The target is a DUF6922 domain-containing protein from the Microgenomates group.

Target sequence: MSIPKFLQTYLASYDLSKMDIQRDKDIIITEILNKGDGKALDWLVKSYKRNEIKEIVSKPVRGSWMRSVLDYWIKVFDLDIPKLVYNKSIINLNPY

Starting nanobody, numbered sequentially rather than by an antibody scheme: EVQLVESGGGLVQAGGSLRLSCVASGIKDKDSMLAWYRQPPGNERDWVATIRLSRISYADSVKGRFTVSRDNAKNTLYLQMNSLEPEDTATYYCWDLANFIWGQGTLVTVSS

Here is the predicted structure of the unmutated complex.
């Protein structure tokens, strides 16, 4: 099961030929939820179940989330994430 | 609860235009990610267009012919379809990406 080449834009620092859809789902789901266009999002929902996506958002990857995007998905999935985990997940954390 | 209701489908001649509507109720966030899909007879649902955080993206097969717009006051997503071709014949669905919810669909038939 190969990762489509059009996704390289959203996975810029990764070698797609060395990625696995199940092993690397934390990274793949996170990057597409943050940056993906409609084509990428279409692929995502065909590749993973809603609960798999919800699980990734519930344990957000460190340093990988845009605040507005994470806030949106937390609201949609009705999640309660510890403040420390939330803060560590945000790209370019505000020092204040 | 989120509900999506599509309308505006019908029979149109090739080269014609049609505007579809998707009325979304129960959506708690006006930044919701909404999409249009279509299912040609006997085929799988194909992605058509998505609106996400005011950005709109289109499938290659419809770029330049279809336009998405949104009326937040009416909680309505529109699909303006121009230069219709027989290959555009399908049931068109509205989909809420975040909640994984589909509408019931509206049939578009493009006659040659």
């Amino acid at each position: 099961m190969s990762i489509p080449k059009f996704l390289q834009t959203y996975l810029a620092s990764y070698d797609l030929s060395k990625m696995d859809i199940q092993r690397d789902k934390d990274i793949i789901i996170t990057e597409i939820l943050n940056k993906g266009d409609g084509k990428a999002l279409d692929w995502l929902v065909k590749s993973y179940k809603r609960n798999e996506i919800k699980e990734i958002v519930s344990k957000p990857v460190r340093g990988s989330w845009m605040r507005s995007v994470l806030d949106y998905w937390i609201k949609v999935f009705d999640l309660d994430i510890p403040k420390l985990v939330y803060n560590k997940s945000i790209i370019n954390l505000n020092p204040y | 609860e989120v509900q999506l209701v599509e309308s505006g489908g019908g029979l149109v001649q090739a080269g014609g235009s049609l505007r579809l509507s998707c009325v979304a109720s129960g959506i708690k966030d006006k930044d919701s990610m909404l999409a249009w899909y279509r299912q040609p007879p006997g085929n799988e649902r194909d992605w058509v267009a998505t609106i996400r955080l005011s950005r709109i993206s289109y499938a290659d097969s419809v770029k330049g012919r279809f336009t998405v717009s949104r009326d937040n006051a009416k909680n309505t997503l529109y699909l303006q379809m121009n230069s219709l071709e027989p290959e555009d014949t399908a049931t068109y669905y509205c989909w809420d990406l975040a909640n994984f919810i589909w509408g019931q669909g509206t049939l578009v038939t493009v006659s040659s």

All structures and outcomes described here are computed predictions, and none has been tested experimentally.

For the first candidate, p.Leu97Phe, the predicted outcome is a gain of affinity. In the binder's CDR3, leucine rests against target Leu41, whereas phenylalanine also reaches Val45. The larger ring probably covers this hydrophobic helical surface more fully, although binder Ala98 loses contact with target Trp73. This candidate becomes the baseline.

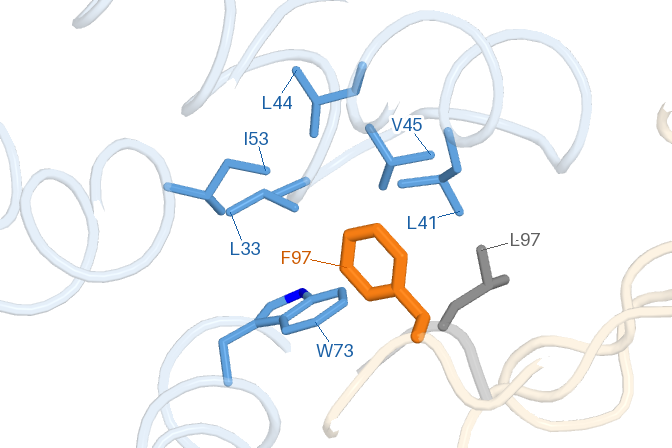
The p.Leu97Phe site with target Leu41, Val45 and Trp73, showing the old side chain in gray, the new in orange and target residues in blue. The close-ups each come from a single predicted structure, whose polar contacts are dashed; the text goes by what most predictions agree on, which may be fewer bonds.

When p.Phe97Ile is introduced, the modelled complex is weaker. Isoleucine only grazes target Leu41 and Val45, and new contacts elsewhere, including binder Trp95 with target Val45, do not compensate. Since both leucine and isoleucine fall short, the site appears to need the reach or flat face of a ring. Phe97 is retained.

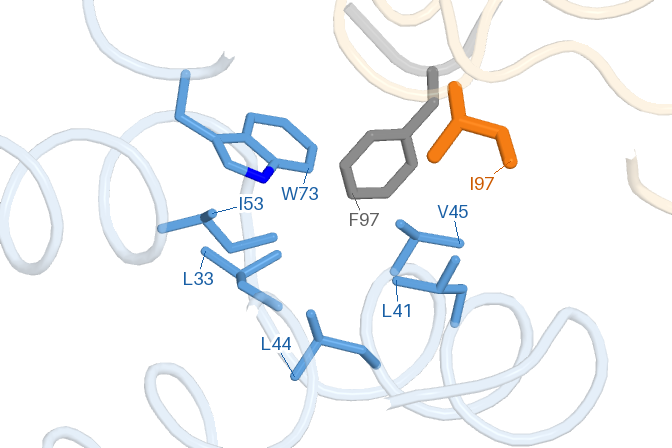
The p.Phe97Ile site with target Leu41, Val45 and Trp73.

With p.Asp29Gly + p.Asp31Tyr, computed affinity is essentially maintained. In CDR1, glycine gives up the salt bridge from binder Asp29 to target Lys75, while tyrosine at 31 brushes target Tyr72 as lightly as aspartate does. The contacts do not explain why the lost bridge costs so little. The baseline is unchanged.

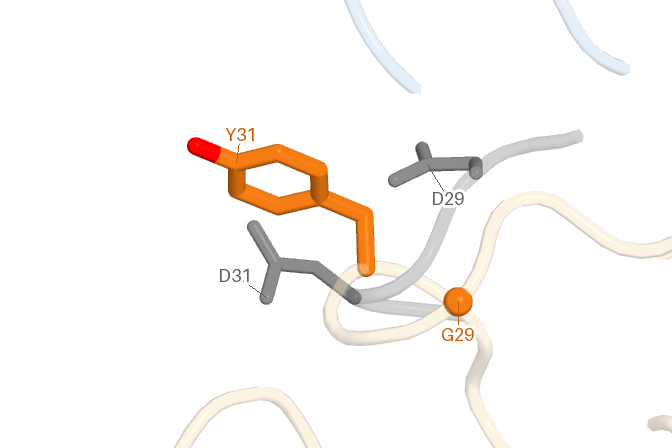
The p.Asp29Gly + p.Asp31Tyr sites, with the old binder overlaid on the new pose and no target residue close enough to draw.

Putting p.Ser57Gly into the binder lowers its predicted affinity. Ser57, in CDR2, hydrogen-bonds to the backbone of target Gly38, and glycine has no hydroxyl with which to do so. That loss, perhaps with added flexibility, seems to outweigh a new hydrogen bond from the binder backbone at Asp31 to target Tyr72. Serine stays.

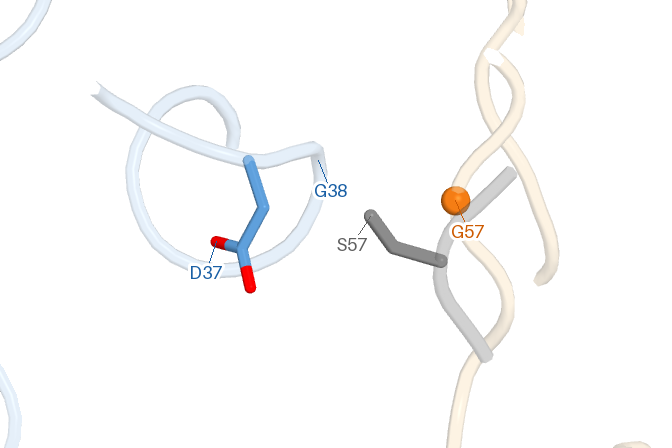
The p.Ser57Gly site with target Asp37 and Gly38.

For p.Ala98Asp + p.Phe100Lys, the prediction is a large loss of affinity. In the baseline CDR3, Ala98 touches target Val76 and bonds through its backbone to Arg50, while Phe100 lies against target Val45 and Arg50. The candidate cannot be placed reliably on the target, so its contacts are unknown. Charges may suit this largely nonpolar packing poorly, but the two effects cannot be separated, and neither substitution is kept.

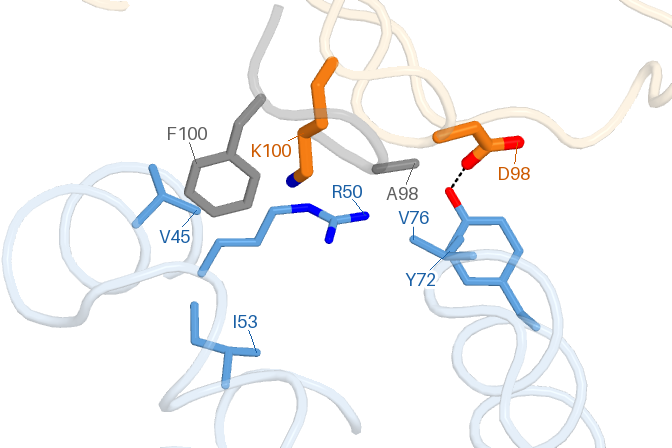
The p.Ala98Asp + p.Phe100Lys sites with target Val45, Arg50 and Val76.

Once p.Ala98Tyr + p.Asn99Tyr is introduced, the modelled complex is much weaker. Tyrosine at 98 meets target Lys75 and Val76 but lacks alanine's backbone bond to Arg50. Tyrosine at 99 loses asparagine's faint contact with that arginine, and binder Phe100 leaves target Val45. The two bulky rings may together displace CDR3, and the pair is discarded.

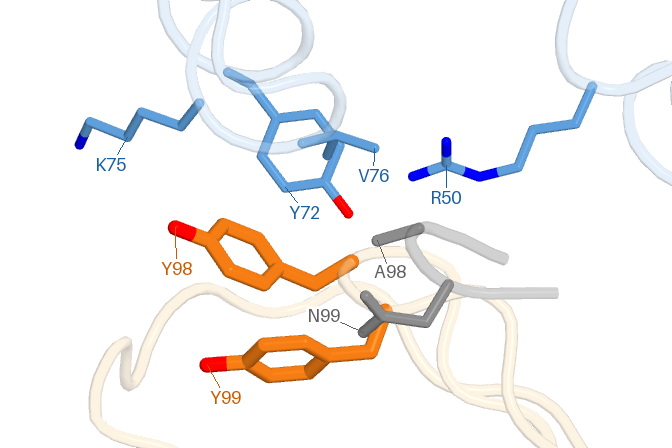
The p.Ala98Tyr + p.Asn99Tyr sites with target Arg50, Lys75 and Val76.

With p.Arg52Tyr + p.Leu53Gly, predicted affinity improves. Arg52 of CDR2 hydrogen-bonds to the target backbone at Leu33 and Gly36. Tyrosine keeps the Leu33 bond, forms another with target Trp73 and sets its ring against Leu41 and Tyr72. Glycine at 53 gives up only a marginal contact with target Tyr72, and binder Arg55 gains a bond to the backbone of target Asn34. Combined polar and nonpolar contact plausibly helps, though the gain belongs to the pair, which enters the baseline.

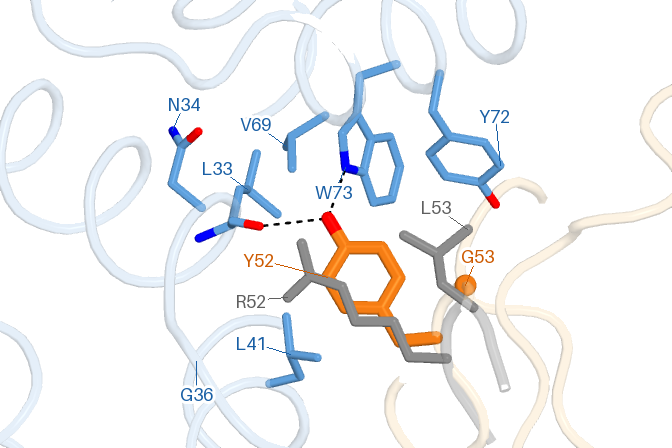
The p.Arg52Tyr + p.Leu53Gly sites with target Leu33, Gly36, Leu41, Tyr72 and Trp73.

Placing p.Asp29Ala in this binder reduces computed affinity. Aspartate touches target Tyr72 and forms a salt bridge with Lys75, whereas the short, uncharged alanine holds neither. These contacts probably contribute here, although the earlier tolerance of glycine, alongside p.Asp31Tyr in a different baseline, suggests that their value depends on context. Asp29 remains.

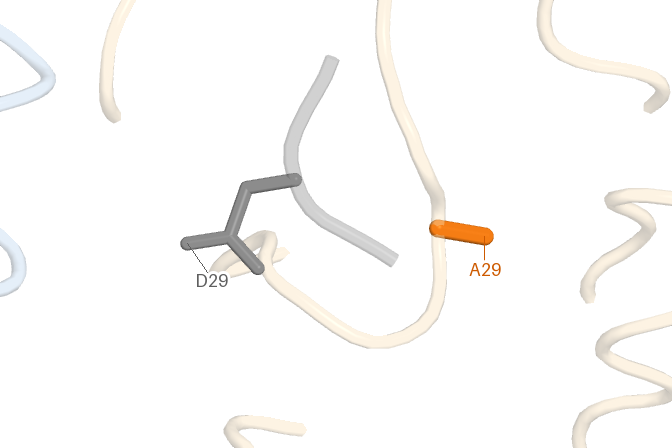
The p.Asp29Ala site, with the old binder overlaid on the new pose and no target residue near enough to show.

The predicted outcome of p.Thr50Ile + p.Tyr52Pro is a loss of affinity. Isoleucine extends threonine's contact with target Gly38 to Asp42, but proline keeps only Leu41 among tyrosine's partners. The binder backbone bond to target Tyr72 moves from Met33 to Gly53, and binder Asp46 gains a salt bridge to target Lys46 while approaching the like-charged Asp42. Proline's rigidity and lost contacts may be responsible, but its effect is not isolated. The baseline stands.

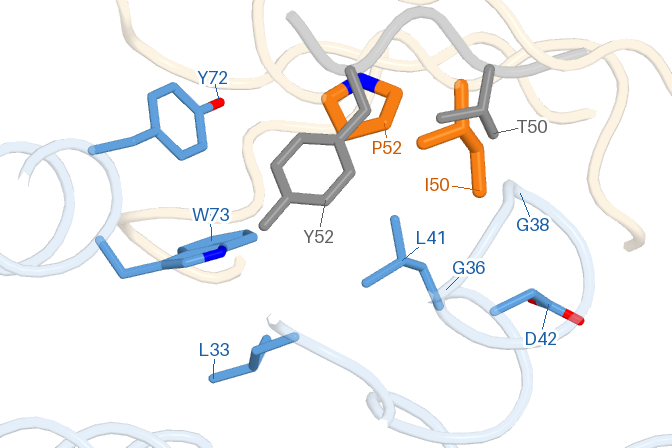
The p.Thr50Ile + p.Tyr52Pro sites with target Leu33, Gly38, Leu41, Asp42, Tyr72 and Trp73.

When p.Asp31Leu is introduced, the modelled complex is about as tight as before. Aspartate only skims target Tyr72, whereas leucine lies against it and adds a hydrogen bond from its own backbone. Binder Asp29 loses contact with the same tyrosine, so CDR1 may simply exchange one interaction for another. The substitution is not adopted.

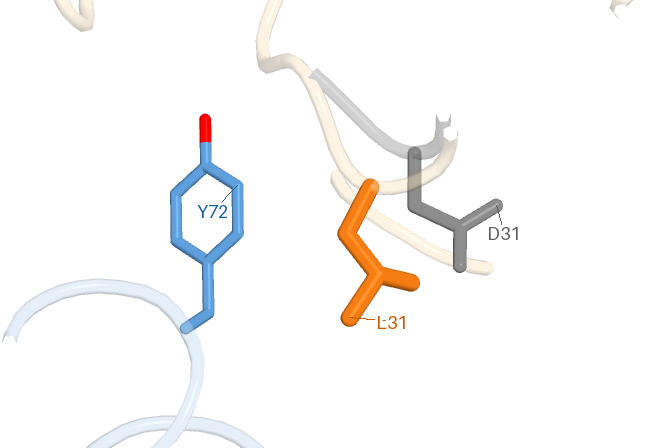
The p.Asp31Leu site with target Tyr72.

With p.Phe100Trp, expected affinity is maintained. Tryptophan preserves phenylalanine's contacts with target Val45 and Arg50 and extends to Ile53. This CDR3 position evidently accommodates either aromatic side chain, but the extra surface brings no clear benefit, and Phe100 stays.

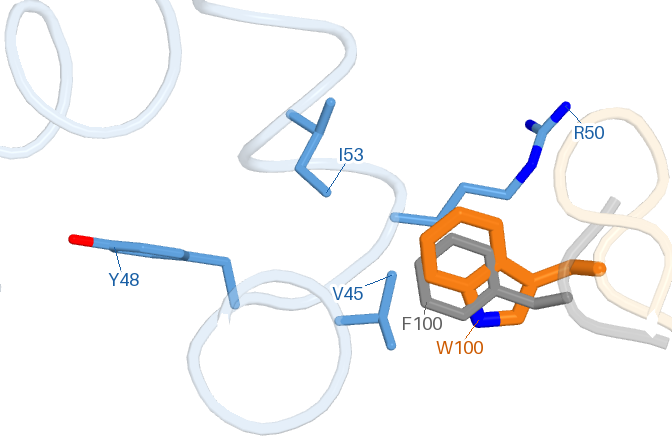
The p.Phe100Trp site with target Val45, Arg50 and Ile53.

Putting p.Tyr52Arg + p.Ala98Ser into the binder lowers predicted affinity. Arginine again bonds to the target backbone at Leu33 and Gly36, but lacks tyrosine's contacts with Leu41, Tyr72 and Trp73, and binder Met33 also parts from Leu41. Serine keeps alanine's contacts and adds a hydrogen bond to target Tyr72. The pattern points toward an advantage for tyrosine at 52, without excluding a cost from serine. Neither substitution is carried forward.

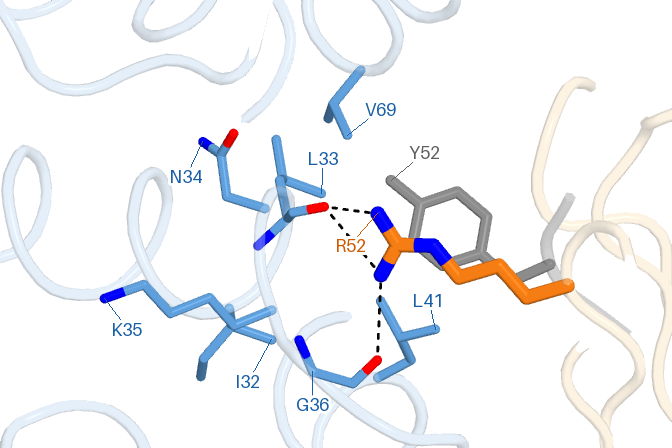
The p.Tyr52Arg site with target Leu33, Gly36 and Leu41.

For p.Ala98Glu, the prediction is no appreciable change in affinity. Glutamate retains the backbone bond to target Arg50 and the contact with Val76, and both touches and hydrogen-bonds to Tyr72. The cost of removing water from a carboxylate may offset these additions. Negative charge is therefore tolerable here, which cautions against blaming charge at 98 alone for the earlier result with aspartate. The baseline keeps Ala98.

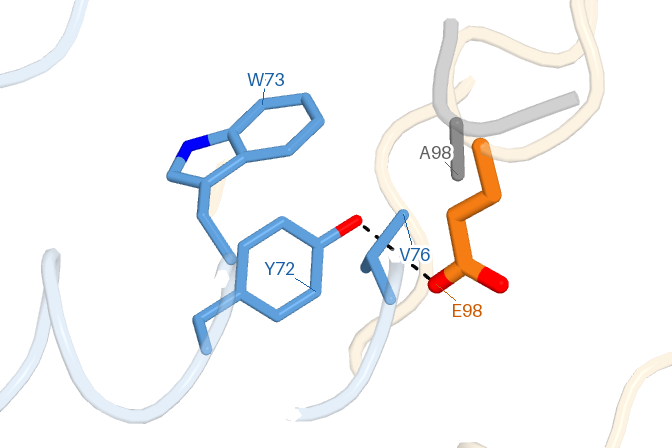
The p.Ala98Glu site with target Tyr72, Trp73 and Val76.

When p.Met33Trp + p.Asn99Ser is introduced, the modelled complex is much tighter. In CDR1, tryptophan keeps methionine's contacts with target Leu41, Tyr72 and Trp73, including the backbone bond to Tyr72, and also reaches Leu33 and Val69. Serine at 99, like asparagine, only grazes target Arg50. Binder Tyr52 loses its hydrogen bonds and now lies against target Asp37 and Leu41, while the backbone of binder Lys28 bonds to target Lys75. Fuller occupation of a hydrophobic pocket by the indole is the likeliest explanation, although neither substitution is tested alone. Both join the baseline.

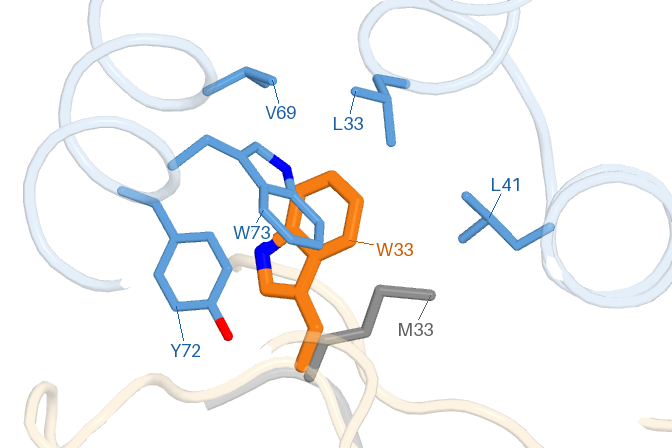
The p.Met33Trp site with target Leu33, Leu41, Val69, Tyr72 and Trp73.

With p.Tyr52Phe + p.Asp96Trp, computed affinity worsens sharply. Phenylalanine loses tyrosine's contacts with target Asp37 and Leu41, and neither residue at CDR3 position 96 engages the target consistently. In CDR1, binder Asp29 and Trp33 stop resting against target Tyr72, and Lys28 loses its bond to target Lys75. The missing hydroxyl, an indirect effect of bulk at 96, or both could unsettle the loops. The pair is set aside.

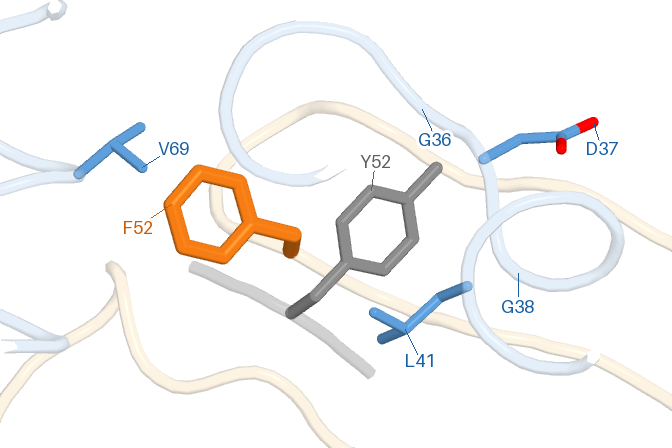
The p.Tyr52Phe site with target Asp37 and Leu41.

Placing p.Ser32Phe + p.Arg55His in the binder leaves predicted affinity about level. Phenylalanine in CDR1 stays as marginal to target Tyr72 as serine, and histidine in CDR2 gives up arginine's fleeting contacts with target Asn34, Lys35 and Gly36. Both positions seem peripheral, and the baseline is unchanged.

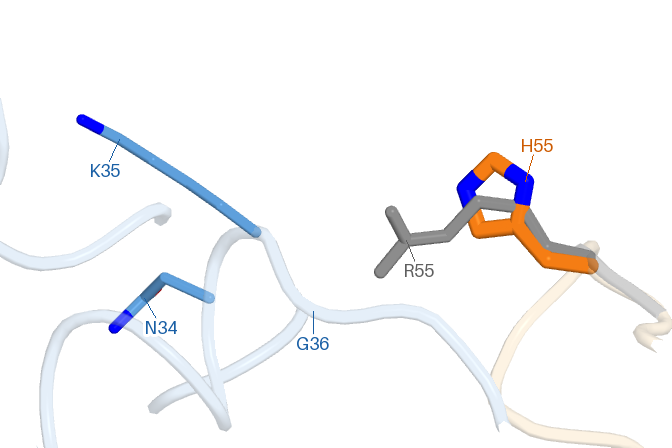
The p.Arg55His site with target Asn34, Lys35 and Gly36.

For p.Asp29Ala, now in the baseline carrying Trp33, the predicted outcome is a large loss of affinity. The contact with target Tyr72 and the salt bridge to Lys75 again disappear. This time binder Lys28 also loses its bond to target Lys75, and binder Phe100 leaves target Lys49, with only CDR2 gaining contacts. Aspartate may help hold CDR1 in position in this arrangement, and it is retained.

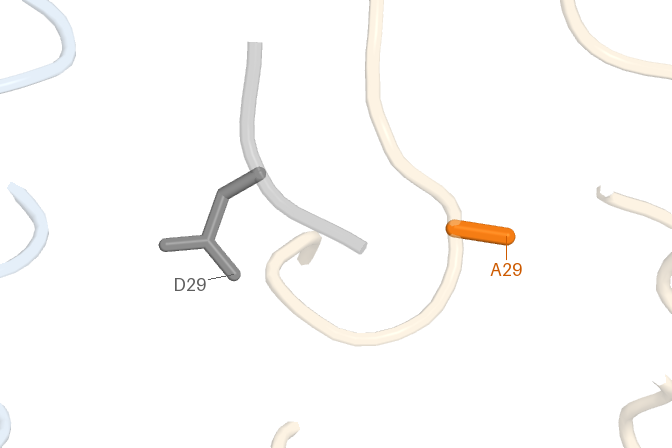
The p.Asp29Ala site, with the old binder superimposed on the new pose and no target residue within drawing distance.

When p.Arg55Lys is introduced, the modelled complex is scarcely different. Lysine keeps the positive charge but not arginine's light contacts with target Asn34, Lys35 and Gly36. As with histidine, the result suggests that those contacts contribute little. Arg55 stays.

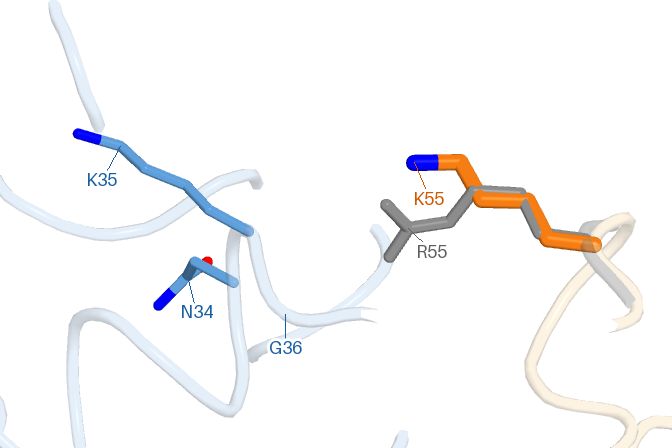
The p.Arg55Lys site with target Asn34, Lys35 and Gly36.

The best design overall carries p.Met33Trp + p.Arg52Tyr + p.Leu53Gly + p.Leu97Phe + p.Asn99Ser. It is predicted to bind far more strongly than the starting nanobody, with a confidently modelled interface.

Final sequence: EVQLVESGGGLVQAGGSLRLSCVASGIKDKDSWLAWYRQPPGNERDWVATIYGSRISYADSVKGRFTVSRDNAKNTLYLQMNSLEPEDTATYYCWDFASFIWGQGTLVTVSS

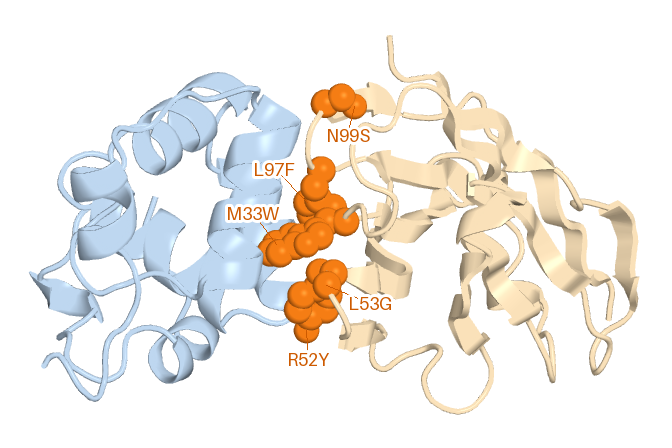
The final complex, with the target in pale blue, the binder in pale orange and side chains that differ from the start as orange spheres.

The predictions favor aromatic side chains on the target's hydrophobic helical surface. Binder Trp33 occupies the pocket of target Leu33, Leu41, Val69, Tyr72 and Trp73, with binder Tyr52 nearby against target Asp37 and Leu41, though both are supported only by paired substitutions. Phenylalanine at 97, covering target Leu41, Val45 and Trp73, is directly preferred to leucine or isoleucine. At 100, either phenylalanine or tryptophan suits target Val45 and Arg50.

Around this core, the predictions favor a small hydrogen-bonding residue, Ser57, at the backbone of target Gly38, and an acidic one, Asp29, opposite target Lys75. Alanine or glutamate at 98 preserves the backbone bond to target Arg50. Binder Tyr37 and Trp47 meet target Asp42, and binder Trp95 meets target Val45, but their importance is untested. Binder positions 31, 32 and 55 appear tolerant.

The predictions disfavor alanine at 29 and glycine at 57, as well as the combinations that replace Tyr52, charge both 98 and 100, or put large rings at both 98 and 99. Added contacts alone do not ensure higher predicted affinity, and the most promising ones fill the hydrophobic surface while leaving the polar anchors at target Gly38, Arg50 and Lys75 intact.